# Antibody swaps against a DinB-like protein

The target is a DinB-like domain-containing protein from Acidobacteriota.

Target sequence: MKVMSDIPTLLERYRRGAELLAVVLTGVFGEEEEFALAPGKWSIRQIVAHLADAELVGAHRFRQVIAEDDPTLIAYDQDRWTANLDYARRKPKQSLETFRRIRAENYELLKALPETAFARAGNHSERGRVTLGELLEEYAGHAESHARRLQEIREEYKRAKGKK

Starting antibody Fv, with heavy (HC) and light (LC) chains each numbered sequentially: VH: EVQLVQSGAEVKKPGSSVKVSCKASGGTFTDYTISWVRQAPGQGLEWMGGINLMSFIINYAQKFQGRVTITADESTSTAYMELSSLRSEDTAVYYCARRELLLASTKKNDHSWGQGTLVTVSS VL: NFMLTQPHSVSESPGKTVTISCTRSSGSILVGAVYWYQQRPGSAPTTVIYRDTRRPSGVPDRFSGSIDSSSNSASLTISGLKTEDEADYYCQSSDLNYKYYVFGGGTKLTVL

Here is the predicted structure of the unmutated complex.
């Protein structure tokens, strides 16, 4: 397990998130897209849709913190978004492409910043003061965490299919 | 009241190792960071290292690099800290502490500390 | 690598207000969120301020936190002092790279 690193290494982790997801999702189609570890857990389709929408929220938050002084960063309810934005109908290939494109744009924006800019902050409506550096670390980790969960779901799908 | 329950006190000989556990309850285990903090008798708080349970990224204080190992087991909601090559100056109370991540699913902010684990290193 | 410097001790009478400073030695105080912890003798620390200014549930509103970027410091202010506030207080922050966290040296508050 790797130790935390400096801002340039955090940026590389963030950039690679799209590559990790693409690898983990290679070969996912049909019945597997709907598979979940248990009732009430998100399926692969829902997780990938969530990743795209979370990245969209992140894109807005990054721009607020970079461009504004002490902006308010609005919390959202990811379960309500999953239900009310109909993630169960989203196409995983389209969701992954949306994630990839948004992250690529965010990466170029963040990469261009001086290191001191990562001390800029906003006020998260539920968490309090949040720096740009903290946002970067959390969004990098968010994709990595979901990639691990997707891999776990795929492994369980293969086991369940083999026991038919 | 207490959301983090640590393993019990230990008496160790110099040169040995100790592994302290920290069992978390409440919330989703991966919504947090867990830090390990020690306090020698009559001294202040000293950060040893921590783990981001969403990313599983681990960071160690430079002083402890090479001697401390932090791990976590999501299935048991338990974090661990192992300190090796013990010396008498490692006698301290060892704490775990929990913080919500920004992207955590819960709307609550949980800022709990474990009760502490006394580790005594004596010849 | 940075340090957080706190006064070694402070004292004040019941009902009065005390402010405990936490000054960062290098890099901006803004690079990492500041936490404040209270520790009574023989007890585990408890969090009284998180992310610069926020109070956990159950912490009285007479505890407040603030940041002063011009002096590169954070402050814990306790108004309406009570004898039960007598404790050690620690600040904590992180480096820019989130590689590690640092505690201040601690401040012993005496309520006379």
């Amino acid at each position: 397990m790797k130790v935390m690193s400096d801002i340039p290494t955090l940026l590389e982790r963030y950039r690679r998130g799209a590559e990790l997801l693409a690898v983990v999702l290679t070969g996912v189609f049909g019945e597997e897209e709907e598979f979940a570890l248990a009732p009430g857990k998100w399926s692969i389709r829902q997780i990938v849709a969530h990743l795209a929408d979370a990245e969209l929220v992140g894109a807005h938050r990054f721009r607020q913190v970079i461009a504004e002084d002490d902006p308010t960063l609005i919390a959202y309810d990811q379960d309500r978004w999953t239900a009310n934005l109909d993630y169960a109908r989203r196409k995983p290939k389209q969701s992954l492409e949306t994630f990839r494109r948004i992250r690529a744009e965010n990466y170029e924006l963040l990469k261009a910043l001086p290191e001191t800019a990562f001390a800029r902050a906003g006020n998260h409506s539920e968490r309090g003061r949040v720096t740009l550096g903290e946002l970067l670390e959390e969004y990098a980790g968010h994709a990595e965490s979901h990639a691990r969960r997707l891999q776990e779901i795929r492994e369980e799908y293969k086991r369940a299919k083999g026991k038919k | 009241e207490v959301q983090l329950v640590q393993s019990g006190a230990e008496v160790k000989k110099p040169g040995s190792s100790v592994k302290v556990s920290c069992k978390a309850s409440g919330g989703t285990f991966t919504d947090y960071t867990i830090s390990w903090v020690r306090q020698a008798p009559g001294q202040g708080l000293e950060w040893m290292g921590g783990i981001n349970l969403m990313s599983f990224i681990i960071n160690y204080a430079q002083k402890f690099q090479g001697r401390v190992t932090i791990t976590a087991d999501e299935s048991t909601s338990t974090a661990y800290m192992e300190l090796s090559s013990l010396r008498s100056e490692d006698t301290a109370v060892y704490y775990c502490a929990r913080r919500e991540l920004l992207l955590a699913s819960t709307k609550k902010n949980d800022h709990s500390w474990g009760q502490g684990t006394l580790v005594t290193v004596s010849s | 690598n940075f340090m957080l410097t706190q006064p070694h001790s402070v004292s004040e009478s019941p009902g009065k207000t005390v402010t405990i400073s936490c000054t960062r030695s290098s890099g901006s105080i803004l690079v990492g969120a500041v936490y404040w912890y209270q520790q009574r003798p023989g007890s585990a620390p408890t969090t009284v301020i998180y992310r610069d200014t926020r109070r956990p549930s159950g912490v009285p509103d007479r505890f407040s936190g603030s940041i002063d970027s011009s002096s590169n410091s954070a402050s814990l202010t306790i108004s309406g002092l009570k004898t039960e506030d007598e404790a050690d207080y620690y600040c904590q922050s992180s480096d820019l790279n989130y590689k590690y966290y640092v505690f201040g040296g601690g401040t012993k508050l005496t309520v006379l």

Every structure and binding outcome here is predicted by computation, and none is measured.

## HC L102N

Q: HC L102, in CDR-H3, lies against target R127, V130, L135 and E138, and its backbone hydrogen-bonds to R127 and E138. What does asparagine do here?

A: By the model, this mutant is far less likely to bind than the start, which remains the running best. No reliable pose emerges. A polar amide probably suits the greasy patch at target V130 and L135 poorly.

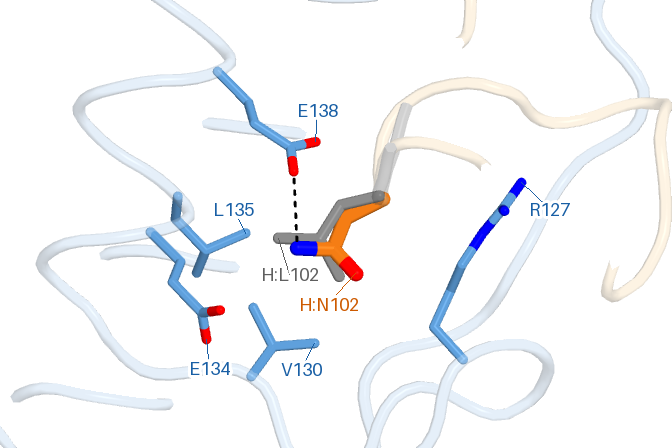
HC L102N, with the old side chain gray, the new one orange, and target R127, V130, E134, L135 and E138 blue. In every panel, a dashed line is a polar contact in that particular model; the text goes by what most predictions agree on, which may be fewer bonds.

## HC N109R

Q: In CDR-H3, HC N109 hydrogen-bonds to target R127 and the backbone of E126. How does arginine compare?

A: Predicted binding becomes less likely, and the swap is dropped. The bond to target E126 survives, but the one to R127 goes. A long, positive side chain is plausibly an awkward neighbour for that arginine.

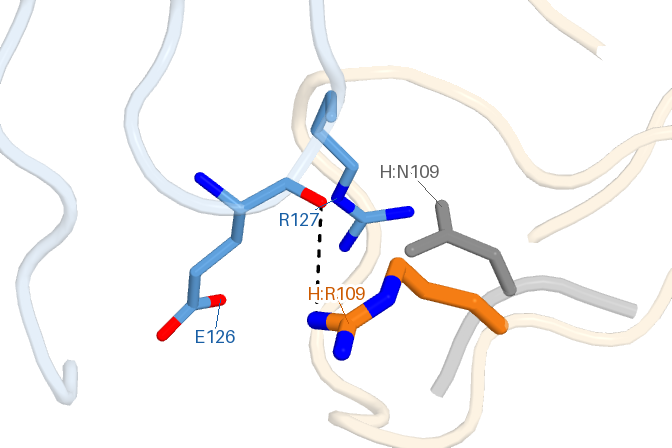
HC N109R beside target E126 and R127.

## HC T106Y and LC A33W

Q: HC T106 in CDR-H3 hydrogen-bonds through its backbone to target R127, while LC A33 in CDR-L1 grazes target R129. What if they become tyrosine and tryptophan?

A: The model finds the mutant much less likely to bind and cannot place it confidently. Neither swap is kept. The rings may crowd the interface, though their separate effects are unknown.

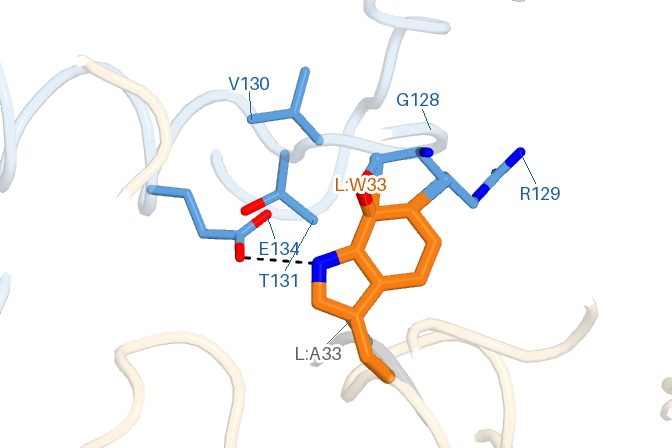
LC A33W with target G128, R129, V130, T131 and E134.

## HC S105R

Q: HC S105, in CDR-H3, only brushes target Q78. What happens with arginine?

A: This mutant is more likely to bind, by the model, and becomes the running best. The arginine rests on target W42 and forms a salt bridge with D79, while the HC L103 backbone gains a hydrogen bond to target Q78. Reaching loops that serine is too short to engage seems to outweigh contacts lost by LC V31 and LC K99.

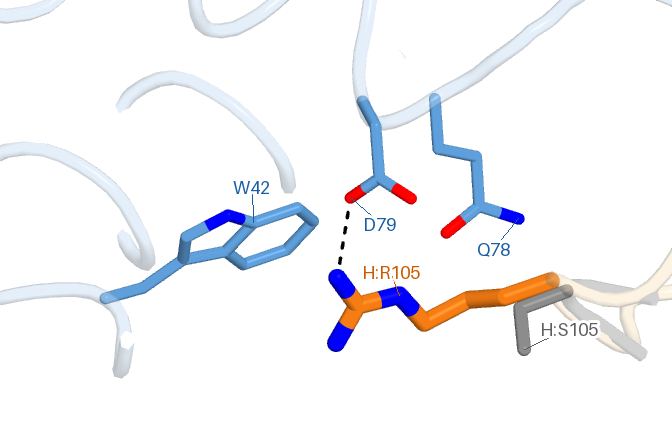
HC S105R near target W42, Q78 and D79.

## LC R51D

Q: LC R51, in CDR-L2, touches target G128, hydrogen-bonds to the R129 backbone and makes a salt bridge with E134. How does aspartate fare?

A: Binding is far less likely in the prediction, so arginine stays. There is no trustworthy pose to inspect, but aspartate would presumably replace attraction to target E134 with repulsion and fall short of the strand's backbone.

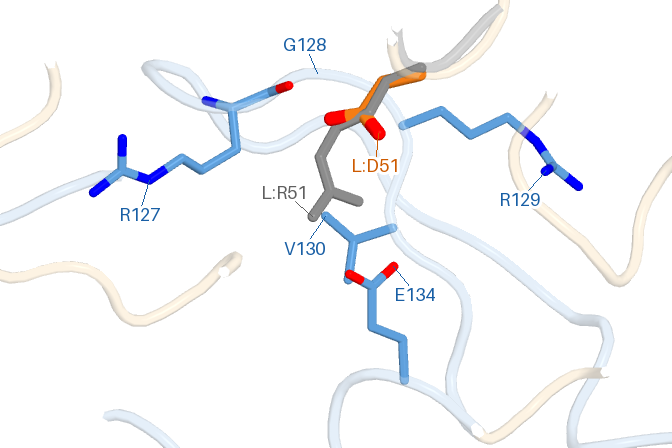
LC R51D laid onto the earlier design's pose, with target R127, G128, R129, V130 and E134.

## HC E100P and LC Y98N

Q: HC E100 in CDR-H3 has only glancing contact with target R127, and LC Y98 in CDR-L3 leans on and hydrogen-bonds to target E134. What follows from proline and asparagine, respectively?

A: Together they make modelled binding more likely, and both join HC S105R in the running best. Proline still only skims target R127, asparagine keeps a hydrogen bond to target E134, and HC R105 now presses against target Q78. Proline may steady the loop, or asparagine may fit more easily, but neither swap can be credited alone.

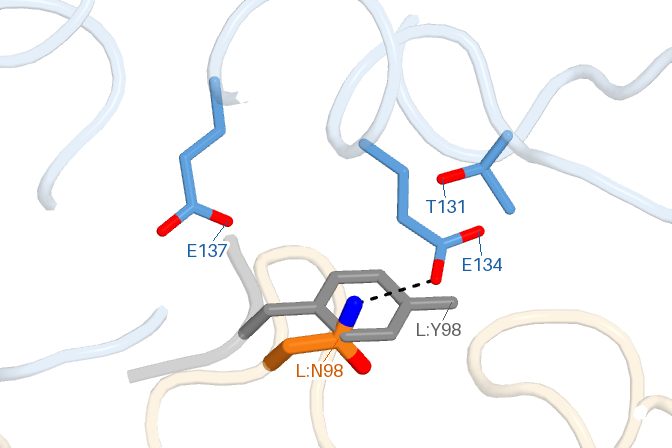
LC Y98N alongside target T131, E134 and E137.

## HC S55K

Q: HC S55, in CDR-H2, sits just within reach of target R13, G141, E144 and R148. What is the effect of lysine?

A: The predicted chance of binding falls sharply, and serine is retained. The model settles on no dependable pose. Lysine may be too long for this space, and its charge could repel target R13 and R148.

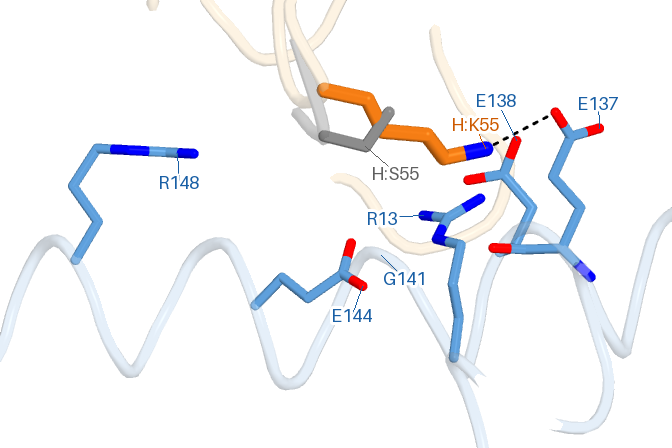
HC S55K among target R13, G141, E144 and R148.

## HC T106W

Q: The backbone of HC T106 still hydrogen-bonds to target R127 in the running best. How does tryptophan do as a lone swap?

A: It leaves the antibody less likely to bind, by the model, and is set aside. The ring hardly meets target E126. HC residues 106 and 108 lose their backbone bonds to target R127, and HC K107 loses its salt bridge with target E126. A bulky ring probably distorts this stretch of CDR-H3, which would also fit the earlier mutant containing tyrosine.

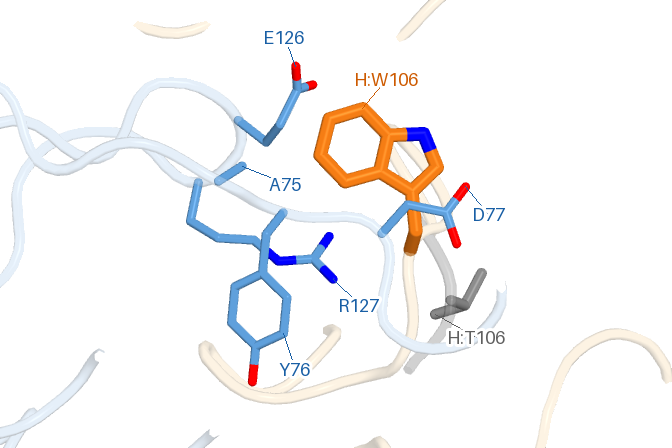
HC T106W with target Y76, D77, E126 and R127.

## LC R54Y

Q: LC R54, in CDR-L2, lies on target G128 and hydrogen-bonds to the H124 backbone. What does tyrosine change?

A: The model rates this mutant less likely to bind, so the running best stands. Tyrosine covers target G128 but misses the H124 bond, which probably needs arginine's reach and hydrogen-bond donors. A new bond from LC Y50 to the target E126 backbone apparently does not compensate.

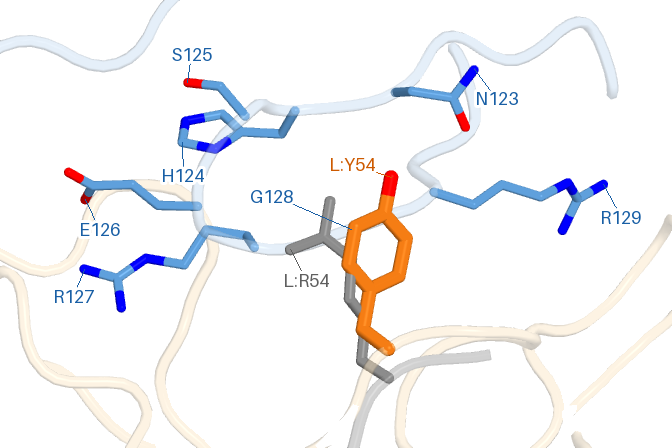
LC R54Y beside target H124, S125, E126 and G128.

## HC K107G

Q: HC K107, in CDR-H3, rests against target E126 and pairs with its charge. What if glycine takes its place?

A: Binding is computed to be less likely, and lysine stays. The glycine backbone bonds to target R127, but the salt bridge disappears, as does the bond from HC T106 to target R127. Lost side-chain contact and a floppier loop could both contribute.

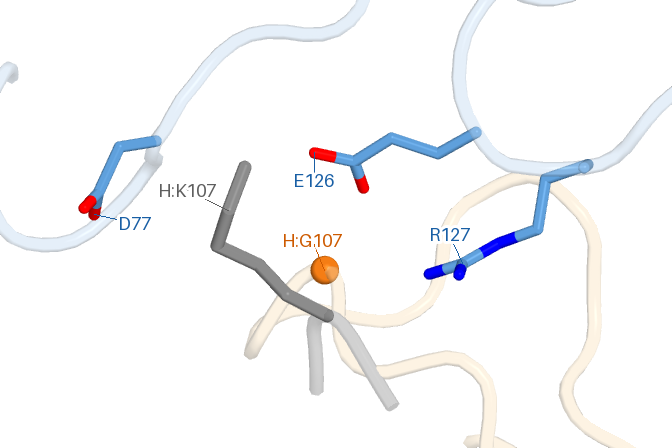
HC K107G near target D77, E126 and R127.

## LC R54L

Q: LC R54 spans target G128 and bonds to the H124 backbone. How does leucine behave there?

A: Leucine makes the design less likely to bind in the model and is not kept. It preserves contact with target G128, and LC R51 gains a bond to the target R127 backbone. Like tyrosine, however, it loses the bond to target H124, suggesting that covering G128 is not enough.

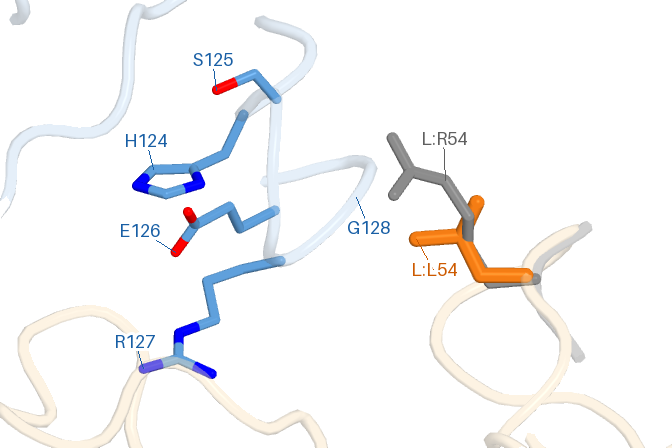
LC R54L with target H124, R127 and G128.

## HC L101N

Q: In CDR-H3, HC L101 touches target E138 and hydrogen-bonds through its backbone to target R127. What comes of asparagine?

A: The mutant is about as likely to bind as the running best, by the model, and leucine stays. Asparagine still touches target E138. Backbone bonds from HC residues 101 and 102 to target R127 are among the losses, while new bonds include HC T30 to target S145 and HC N52 to target E138. These changes may roughly cancel.

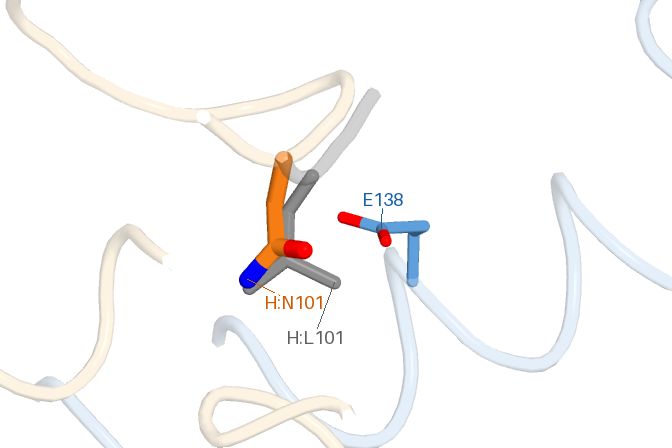
HC L101N next to target E138.

## HC M54D

Q: HC M54, in CDR-H2, lies across target G141 and H142 on a helix, with a backbone hydrogen bond to R148. What does aspartate do?

A: The prediction is that binding becomes less likely, so the swap is discarded. Aspartate hydrogen-bonds to target S145 but gives up methionine's contacts. The surface over target G141 seems to prefer a large, mostly nonpolar cover to a short, charged group.

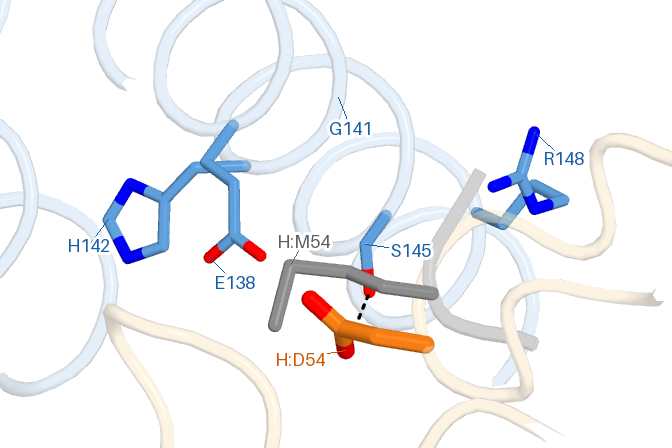
HC M54D with target G141, H142, S145 and R148.

## LC N97L

Q: LC N97, in CDR-L3, contacts target L10. How does leucine compare?

A: By the model, the antibody is now more likely to bind, and the swap enters the running best. Leucine nestles against target D6, I7, L10 and G133, and LC L96 gains contact with target T131. A nonpolar side chain probably matches target I7 and L10 better than an amide does.

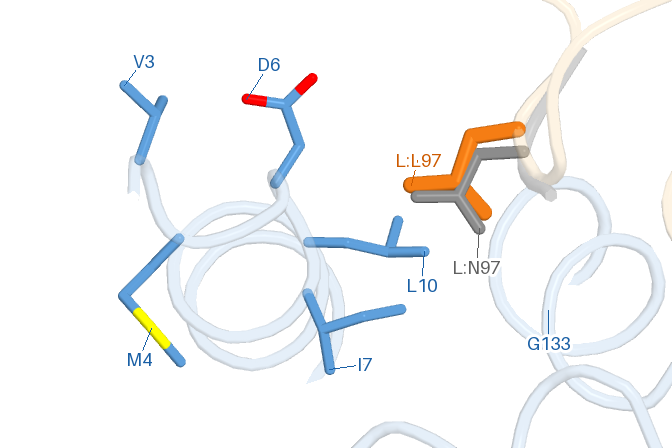
LC N97L among target D6, I7, L10 and G133.

## HC R105H

Q: HC R105 lies against target W42 and Q78 and forms a salt bridge with D79. What happens with histidine?

A: The modelled likelihood of binding hardly moves, and arginine is retained. Histidine keeps contact with target W42 and Q78, trading the salt bridge for a hydrogen bond to Q78. This suggests that reaching the patch matters more than pairing charges.

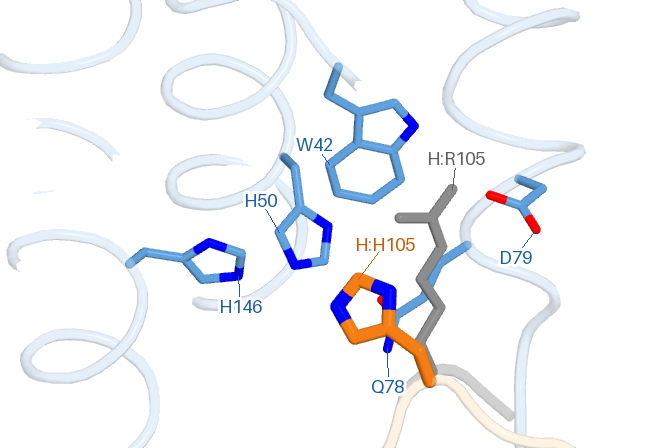
HC R105H near target W42, Q78 and D79.

## HC M54Y

Q: HC M54 covers target G141 and H142, and its backbone bonds to R148. How does tyrosine fare?

A: The model calls this mutant about equally likely to bind, leaving the running best unchanged. Tyrosine preserves those contacts and adds target S145. Elsewhere, HC L53 gains a backbone bond to target R148, HC L101 loses its bond to target R127, and HC E74 nears the like-charged target E152. A ring appears able to cover the helix much as methionine does.

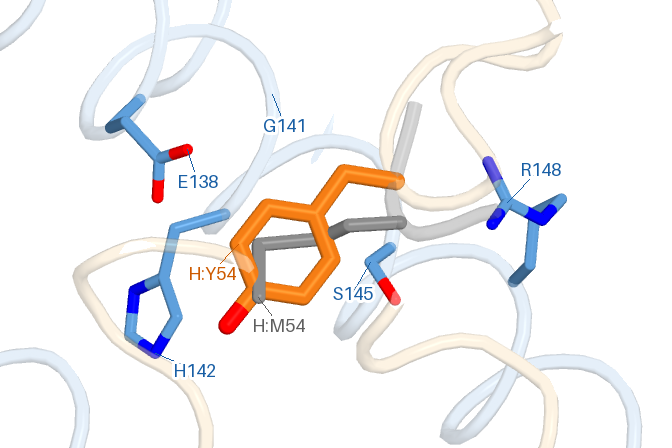
HC M54Y beside target G141, H142, S145 and R148.

## HC E100P and S105R with LC N97L and Y98N

The overall best carries these four swaps. By the model, it is far more likely to bind than the start, and its interface is predicted with confidence.

Final sequence: VH: EVQLVQSGAEVKKPGSSVKVSCKASGGTFTDYTISWVRQAPGQGLEWMGGINLMSFIINYAQKFQGRVTITADESTSTAYMELSSLRSEDTAVYYCARRPLLLARTKKNDHSWGQGTLVTVSS VL: NFMLTQPHSVSESPGKTVTISCTRSSGSILVGAVYWYQQRPGSAPTTVIYRDTRRPSGVPDRFSGSIDSSSNSASLTISGLKTEDEADYYCQSSDLLNKYYVFGGGTKLTVL

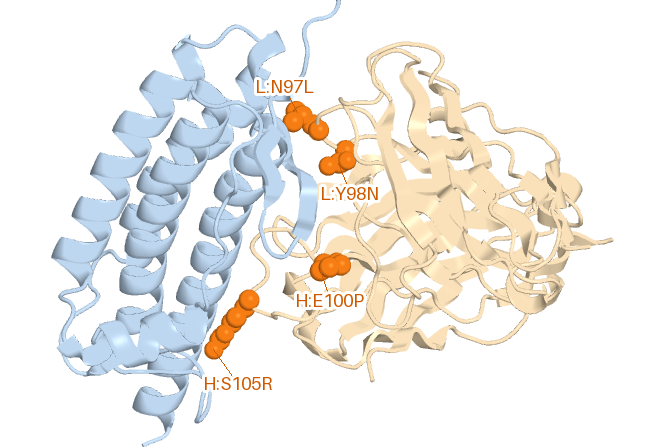
The whole final complex, with the target pale blue, the binder pale orange and side chains that differ from the start as orange spheres.

## What this target wants

The predictions favor a CDR-H3 that holds target R127 and E138 through backbone hydrogen bonds, with nonpolar HC L102 against target V130 and L135. They also prefer a compact residue at HC 106, a short amide at HC 109, and a side chain at HC 105 that reaches target W42 and Q78, such as arginine or histidine. Lysine is favored over glycine at HC 107, although its partner in the final complex is target D77 rather than E126. HC 101 accepts leucine or asparagine.

Around that core, the model favors arginines at LC 51 and LC 54 for bonding to the target backbone, with LC R51 also pairing with target E134. It prefers leucine at LC 97 against target I7 and L10, and methionine or tyrosine at HC 54 over target G141 and H142.

The swaps to avoid, on these predictions, are a polar amide at HC 102, aspartate at LC 51 or HC 54, long positive side chains at HC 55 or HC 109, a bulky ring at HC 106, glycine at HC 107, and tyrosine or leucine at LC 54.